Biochemist: How does a nanobody grip a site that mixes exposed strand backbone, greasy helix side chains and scattered charges? The target is a DUF4222 domain-containing protein from Pantoea.

Target sequence: MTKETDRLSQALLRRHGIGVRQKRIHFRGRDLLFQLRNARYDVFNGDRCIATVETNNIHDAIKQFKALDTPVEK

Starting nanobody: EVQLVESGGGLVQPGRSLTLSCAASGFPSRGYVNGWYRQAPGKQRELVAAIYLGATKYADSVKGRFTISRDNAKNSIYLQMNSLRPEDTALYYCAATYPGGGGRVTYWGQGTQVTVSS

In silico complex, binder last:
């Protein structure tokens, strides 16, 4: 593969969510940072790591986190 | 028939370790959020740890000491408890919650007692 082909392949992977280093979302009143580390995401609320997701795909990480992070019902 | 059965509780000294096991039957635990909850006398039941697929979270009071895991082949959920403290004394429950639901637990286990005392 050429250097340009490698760059285009990596850009395509990132468009499909693979290898995205950081992503911020707003979820249930919190601004959360998803940070890629060693093929997994740490999820931060401020300085606190509140969850970890074993995937290198940001779309999968967000989906799994949202399913895990349910509100406490009274 | 759906069941969650906890085991591994006991009386241990502070600083020691225990492993709790939860055997699930009648449903595939992988399809649910699996959690460990605990309730000390006079206190509300609190979430200790939860796992869904590759995602995990922990109560602040147990981070770095407790580890939740799942063995899909055995349809079982585990809680490794290290560096136990008297404050960890409680009845520990295994639970399964429908993912993305309103937070209501779908299935509860019967509980296993953990007592940490000198």
């Amino acid at each position: 593969m050429t250097k340009e082909t490698d760059r285009l392949s990596q850009a395509l992977l990132r468009r499909h969510g693979i290898g995205v280093r950081q992503k911020r979302i707003h979820f249930r009143g919190r601004d959360l940072l998803f940070q890629l580390r060693n093929a997994r995401y740490d999820v931060f609320n401020g300085d606190r790591c509140i969850a970890t997701v074993e995937t290198n795909n940001i779309h999968d990480a967000i989906k799994q986190f949202k399913a895990l992070d349910t509100p406490v019902e009274k | 028939e759906v069941q969650l059965v906890e085991s591994g509780g006991g009386l241990v000294q502070p600083g020691r370790s225990l492993t709790l096991s939860c055997a699930a039957s009648g449903f595939p635990s992988r399809g649910y959020v699996n959690g460990w909850y605990r309730q000390a006398p006079g206190k509300q039941r609190e979430l200790v740890a939860a796992i869904y697929l590759g995602a995990t979270k922990y109560a602040d009071s147990v981070k770095g000491r407790f580890t939740i895991s799942r063995d899909n082949a055995k349809n079982s959920i585990y809680l490794q408890m290290n560096s136990l403290r008297p404050e960890d004394t409680a009845l520990y429950y295994c639970a399964a919650t429908y993912p993305g639901g309103g937070g209501r637990v779908t299935y509860w286990g019967q509980g296993t007692q953990v007592t940490v005392s000198s």

Structural biologist: The structures and effects I describe come from a prediction model, and real binding may differ. Numbering runs sequentially along each chain, with no antibody scheme. Initially, the binder's CDR2 loop pairs its backbone with target T52 and E54 and rests against the helix bearing Q64, A67 and L68. Each round starts from the best design so far, the parent sequence.

Biochemist: Binder V33 touches target L68, and binder A55 touches V53, Q64 and L68. If V33M and A55S were made, would binding suffer?

Structural biologist: Yes, predicted binding suffers greatly. No reliable pose emerges. A longer 33 or a polar 55 may disturb the packing around target L68.

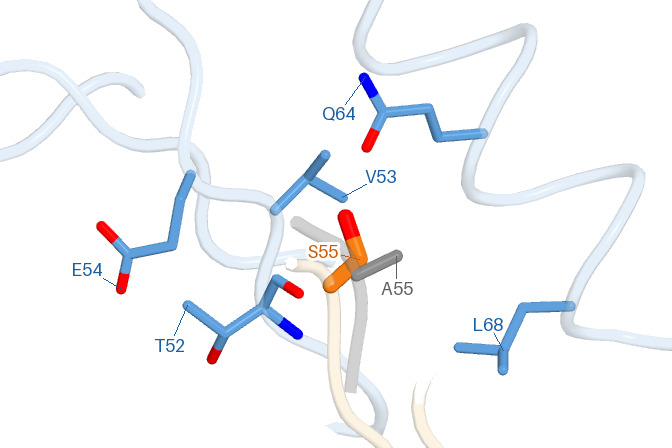
A55S on the parent pose near target V53, Q64 and L68, with the old side chain gray, the new orange and target residues blue. The close-ups each come from a single predicted structure, whose polar contacts are dashed; the text goes by what most predictions agree on, which may be fewer bonds.

Biochemist: Binder A50 grazes target L68. Binder K57 lies against A51 and L68, hydrogen-bonds to the L68 backbone and forms a salt bridge with D69. Do A50I and K57Q make a better or a worse binder?

Structural biologist: A far worse one, in the model, with no dependable placement. Glutamine lacks lysine's charge and some of its reach, which may matter.

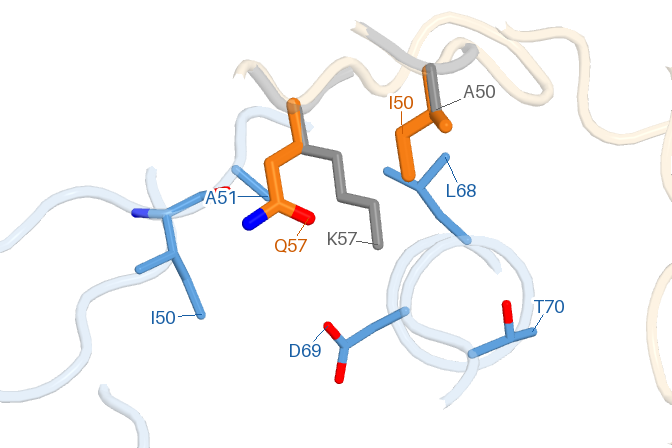
A50I and K57Q on the parent pose, near target A51, L68 and D69.

Biochemist: In CDR3, G102 brushes target P71 and E73, and G103 brushes T70 and P71. Do G102P and G103A impair binding?

Structural biologist: No, predicted binding improves, and both join the parent sequence. Neither new residue keeps a target contact, so the gain may come from stiffening a flexible, glycine-rich loop.

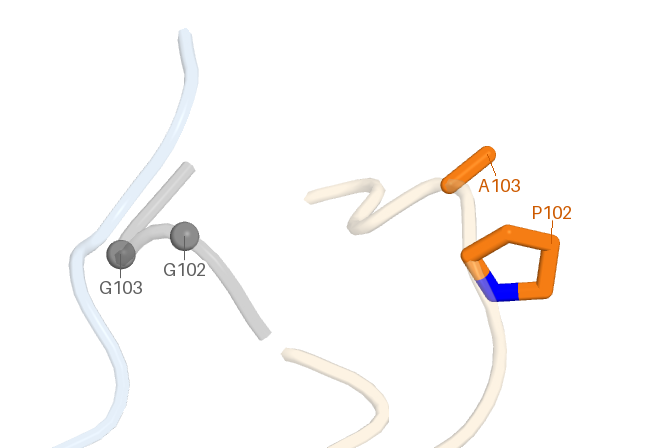
G102P and G103A, with the old binder overlaid on the new pose.

Biochemist: Binder T106 touches target V72 and hydrogen-bonds to the E73 backbone. Would binding suffer with T106K, plus V33W at the contact with target L68?

Structural biologist: Yes, it is expected to suffer badly. W33 meets target L68 and T70 and bonds to the L68 backbone, but K106 disengages. The added contacts apparently cannot replace the threonine's.

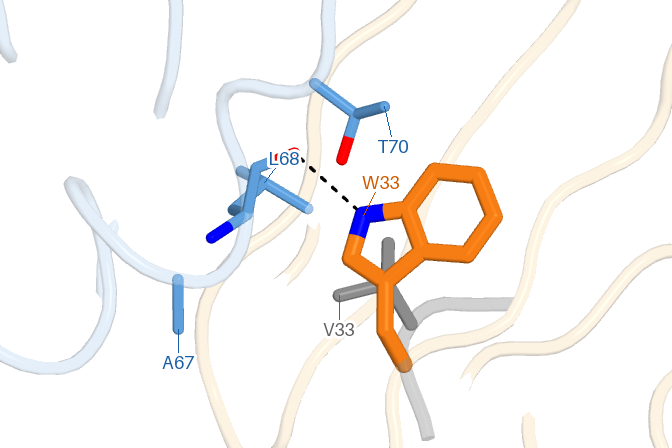
V33W beside target A67, L68 and T70.

Biochemist: Binder A50 now rests on target L68, and Y52 on Q64 and A67. Is the binder better or worse with A50R and Y52G?

Structural biologist: Neither; it is predicted to stay comparable, and the parent sequence stands. Both positions lose contact and the binder docks differently, so this says little about their value in the parent pose.

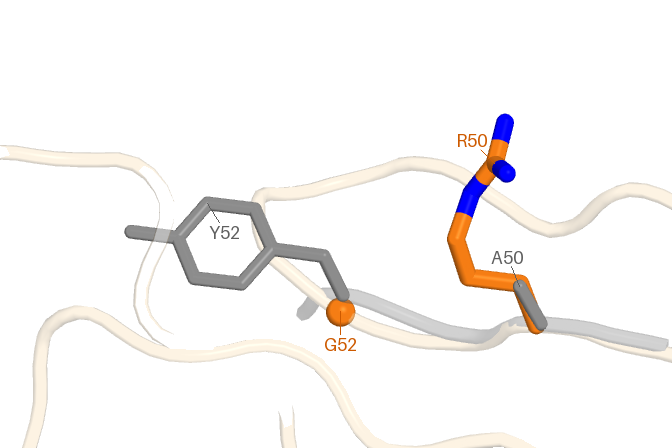
A50R and Y52G, with the old binder overlaid on the new pose.

Biochemist: The backbone of binder G54 hydrogen-bonds to target E54 and Q64, while binder V105 has no regular partner. Do G54W and V105N impair binding?

Structural biologist: Yes, severely in the prediction, which finds no convincing pose. Tryptophan may be too bulky where the backbones meet.

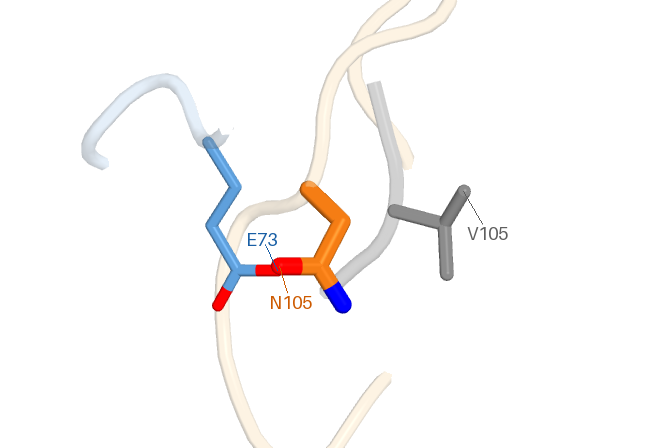
V105N on the parent pose, near target E73.

Biochemist: Binder A55 nestles among target V53, Q64 and L68, its backbone bonding to Q64, and binder T97 skims V72. Would binding suffer with A55Y and T97Y?

Structural biologist: Yes, modelled binding falls sharply. The binder sits differently, with neither tyrosine engaged. An aromatic ring probably cannot fit the alanine's niche.

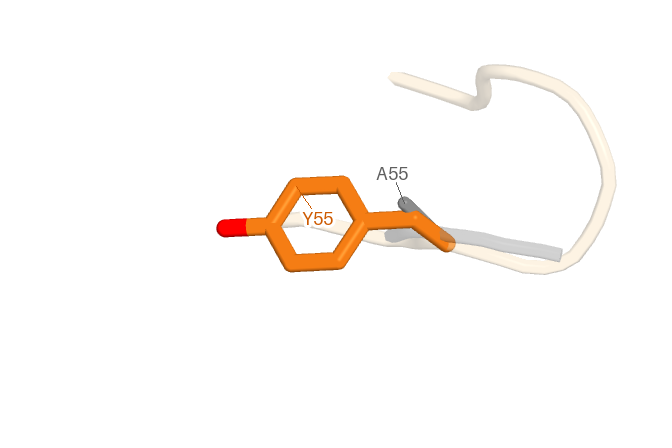
A55Y, with the old binder overlaid on the new pose.

Biochemist: Take G54K and A55V, at the backbone link to target E54 and in that same niche. Better or worse?

Structural biologist: Far worse, by prediction. Yet K54 keeps the backbone bonds, V55 also reaches target F65, and binder G100 gains a backbone bond to A67. Binder K57 does leave target A51, perhaps through crowding, but the contacts hardly explain so large a drop.

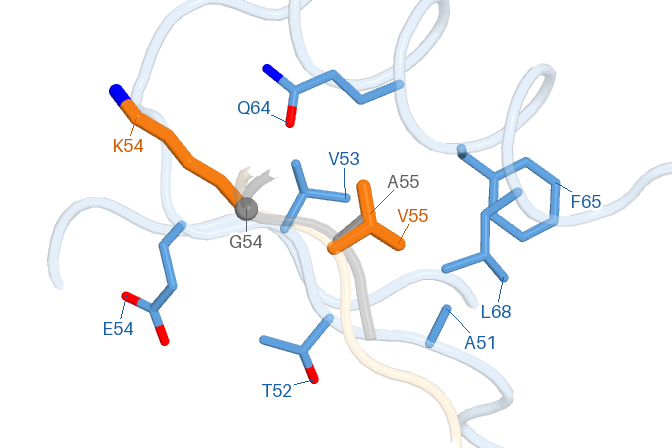
G54K and A55V among target V53, E54, Q64, F65 and L68.

Biochemist: Do A50M and T106R, replacing the residues on target L68 and on V72 and E73, impair binding?

Structural biologist: Yes, predicted binding is heavily impaired. The pose shifts: M50 disengages, while R106 pairs with the target T52 backbone and forms a salt bridge with E54. Binder T56 and K57 lose their strand contacts, suggesting that the new pairing displaces the old.

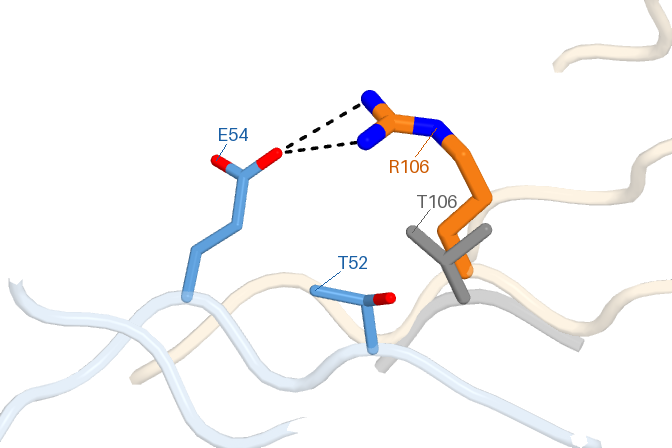
T106R near target T52 and E54, with the old binder overlaid.

Biochemist: Binder S29 makes no lasting contact, and T97 only skims target V72. Would binding suffer with S29V and T97I?

Structural biologist: No, it is expected to hold steady, and neither change is kept. V29 stays free and I97 settles against target V72, with no evident net benefit.

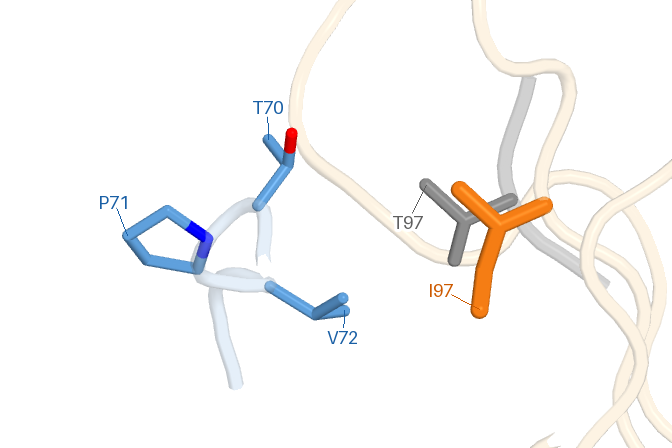
T97I beside target T70, P71 and V72.

Biochemist: Binder I51 grazes target L68, and K57 spans A51, L68 and D69. Do I51V and K57Q give a better or a worse binder?

Structural biologist: A much worse one, as computed, without a trustworthy pose. K57Q now fares badly alongside two different changes, which implicates the lysine's loss without isolating it.

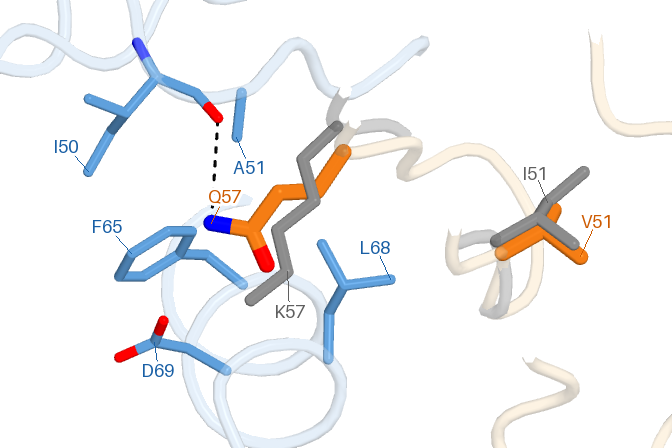
I51V and K57Q near target A51, L68 and D69.

Biochemist: Binder L53 leans on target Q64, next to A55 in its niche. Do L53T and A55V impair binding?

Structural biologist: Yes, greatly, according to the model, which cannot place the binder with confidence. Valine's branch may crowd the niche, though shortening L53 could contribute.

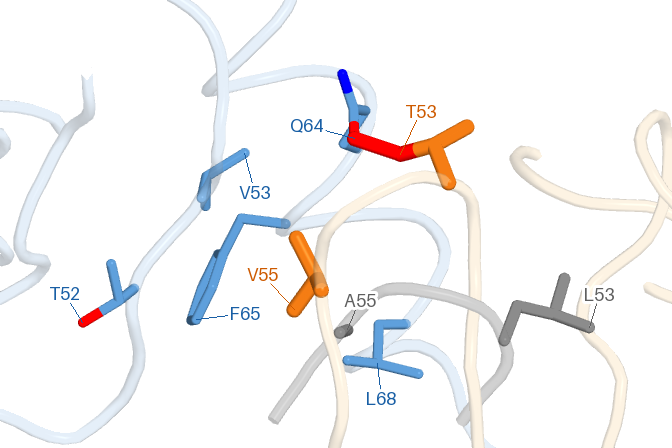
L53T and A55V near target V53, Q64, F65 and L68.

Biochemist: With binder A50 on target L68 and T106 on V72 and E73, would binding suffer from A50I and T106V?

Structural biologist: Yes, the predicted loss is large. I50 still touches target L68, but V106 lets go. Binder T56 and K57 lose their strand contacts, and K57 nears the like-charged target R30, although binder G100 gains a backbone bond to A67. Valine resembles threonine in shape, so the missing hydroxyl may matter, as may the bulk at 50.

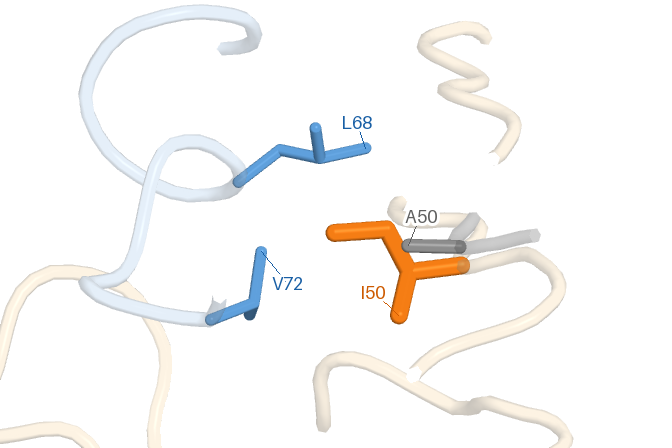
A50I with target L68 and V72.

Biochemist: Binder Y52 covers target Q64 and A67, and V105 is unengaged. Better or worse with Y52S and V105E?

Structural biologist: Far worse in the prediction, with no settled pose. Losing the ring was tolerated alongside A50R, so it may not be the whole cause; E105 might also repel target E73.

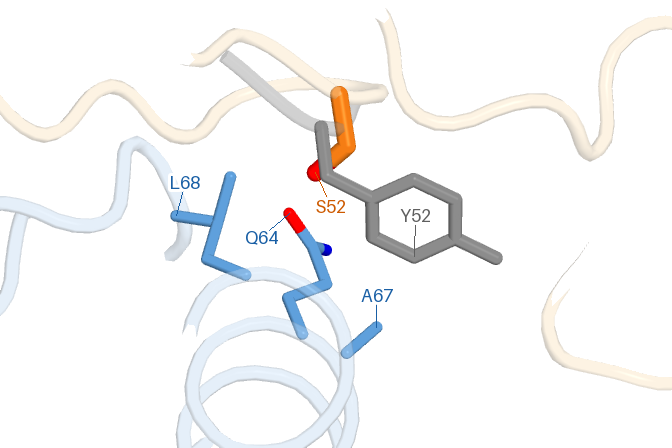
Y52S on the parent pose, near target Q64, A67 and L68.

Biochemist: Binder P99 lightly touches target A67, and R104 lies on T70. Do P99S and R104L impair binding?

Structural biologist: Yes, computed binding is much weaker. The binder docks another way, with L104 against target E54 and bonded to its backbone. Removing the proline may loosen CDR3.

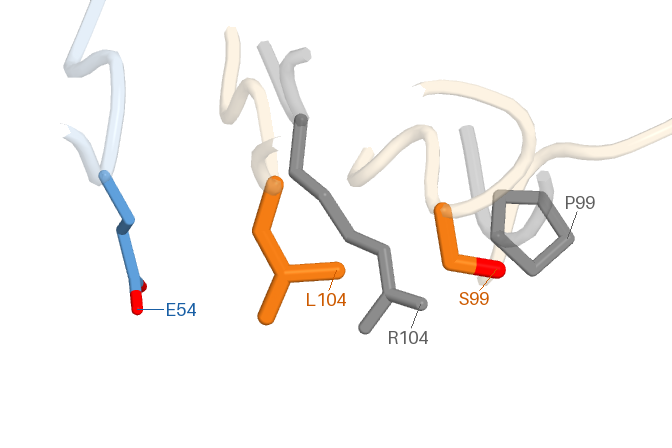
P99S and R104L with target E54 and the old binder overlaid.

Biochemist: Would binding suffer with A55L and T106I, replacing the alanine among target V53, Q64 and L68 and the threonine on V72 and E73?

Structural biologist: Yes, severely, the model says. In a different pose, L55 is out of contact and I106 pairs with the target T52 backbone. Larger greasy side chains seem unable to preserve the original fit.

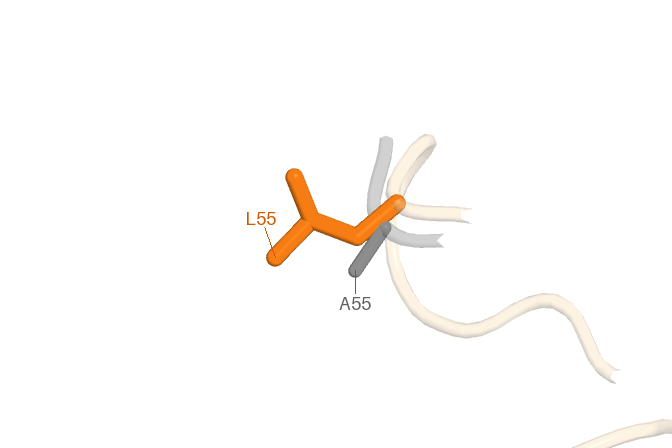
A55L, with the old binder overlaid on the new pose.

Biochemist: Binder P28 and R30, in CDR1, have no stable target contacts. Do P28T and R30S make it better or worse?

Structural biologist: Worse, as predicted. The replacements are equally unengaged, so the contacts offer no explanation.

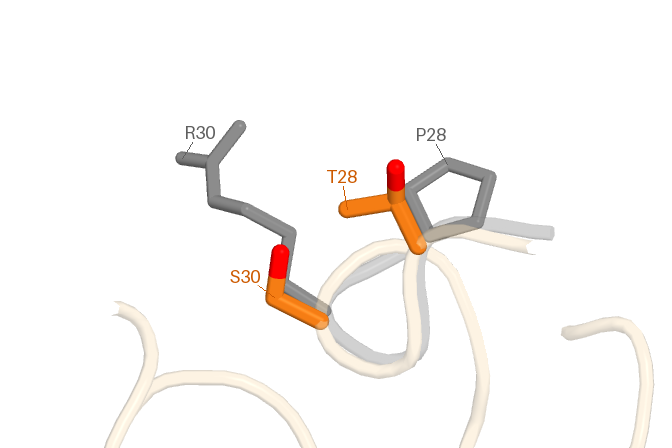
P28T and R30S on the binder.

Biochemist: Binder R104 rests on target T70, beside the unengaged V105. Do R104P and V105K impair binding?

Structural biologist: No, they improve predicted binding, and both are kept. P104 holds the contact with target T70 and K105 just reaches E73, while binder K57 loses its salt bridge to D69. Proline may steady the loop and lysine may suit the nearby acid, but their contributions cannot be separated.

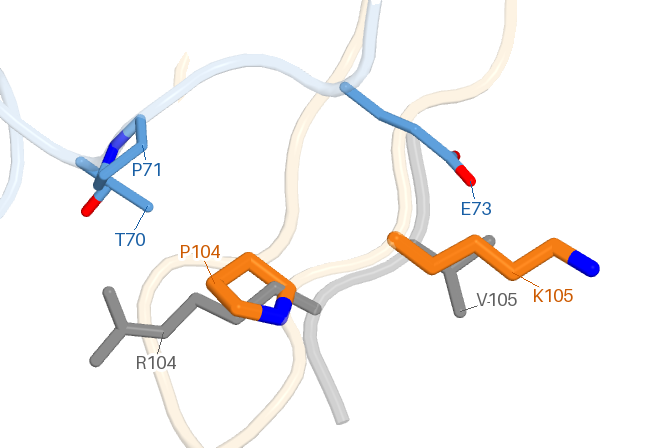
R104P and V105K beside target T70, P71 and E73.

Biochemist: Which design ranks best overall?

Structural biologist: The one carrying G102P, G103A, R104P and V105K. It is predicted to be far better than the start, with a confidently modelled interface.

Its sequence is: EVQLVESGGGLVQPGRSLTLSCAASGFPSRGYVNGWYRQAPGKQRELVAAIYLGATKYADSVKGRFTISRDNAKNSIYLQMNSLRPEDTALYYCAATYPGGPAPKTYWGQGTQVTVSS

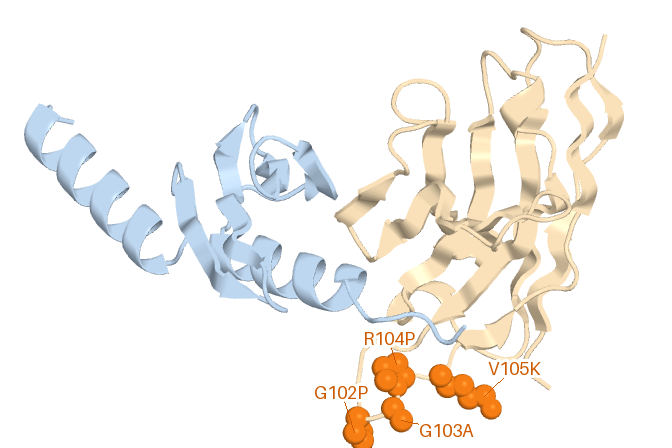
The final complex, with the target pale blue, the binder pale orange and side chains that differ from the start as orange spheres.

Biochemist: So what does this target want from a binder?

Structural biologist: The predictions favor a close-fitting CDR2, with G54 and T56 pairing with the backbone of target E54 and T52, and a small alanine at 55 against V53, Q64 and L68. Binder V33, Y52 and L53 cover the helix with nonpolar surface. Lysine is favored at 57, along target A51 and L68, though its salt bridge seems dispensable, and binder D60 pairs with target R48.

At the target's loop, they favor threonine at binder 106, bonded to the E73 backbone and joining binder Y37 and W108 around V72. They also favor a CDR3 richer in proline, with P99 on target A67 and P104 on T70.

They argue against enlarging 54 or replacing A55, K57 or T106, and against extra contacts gained at the expense of the CDR2 strand pairing. Because the changes all come in pairs, each single-position preference remains an inference.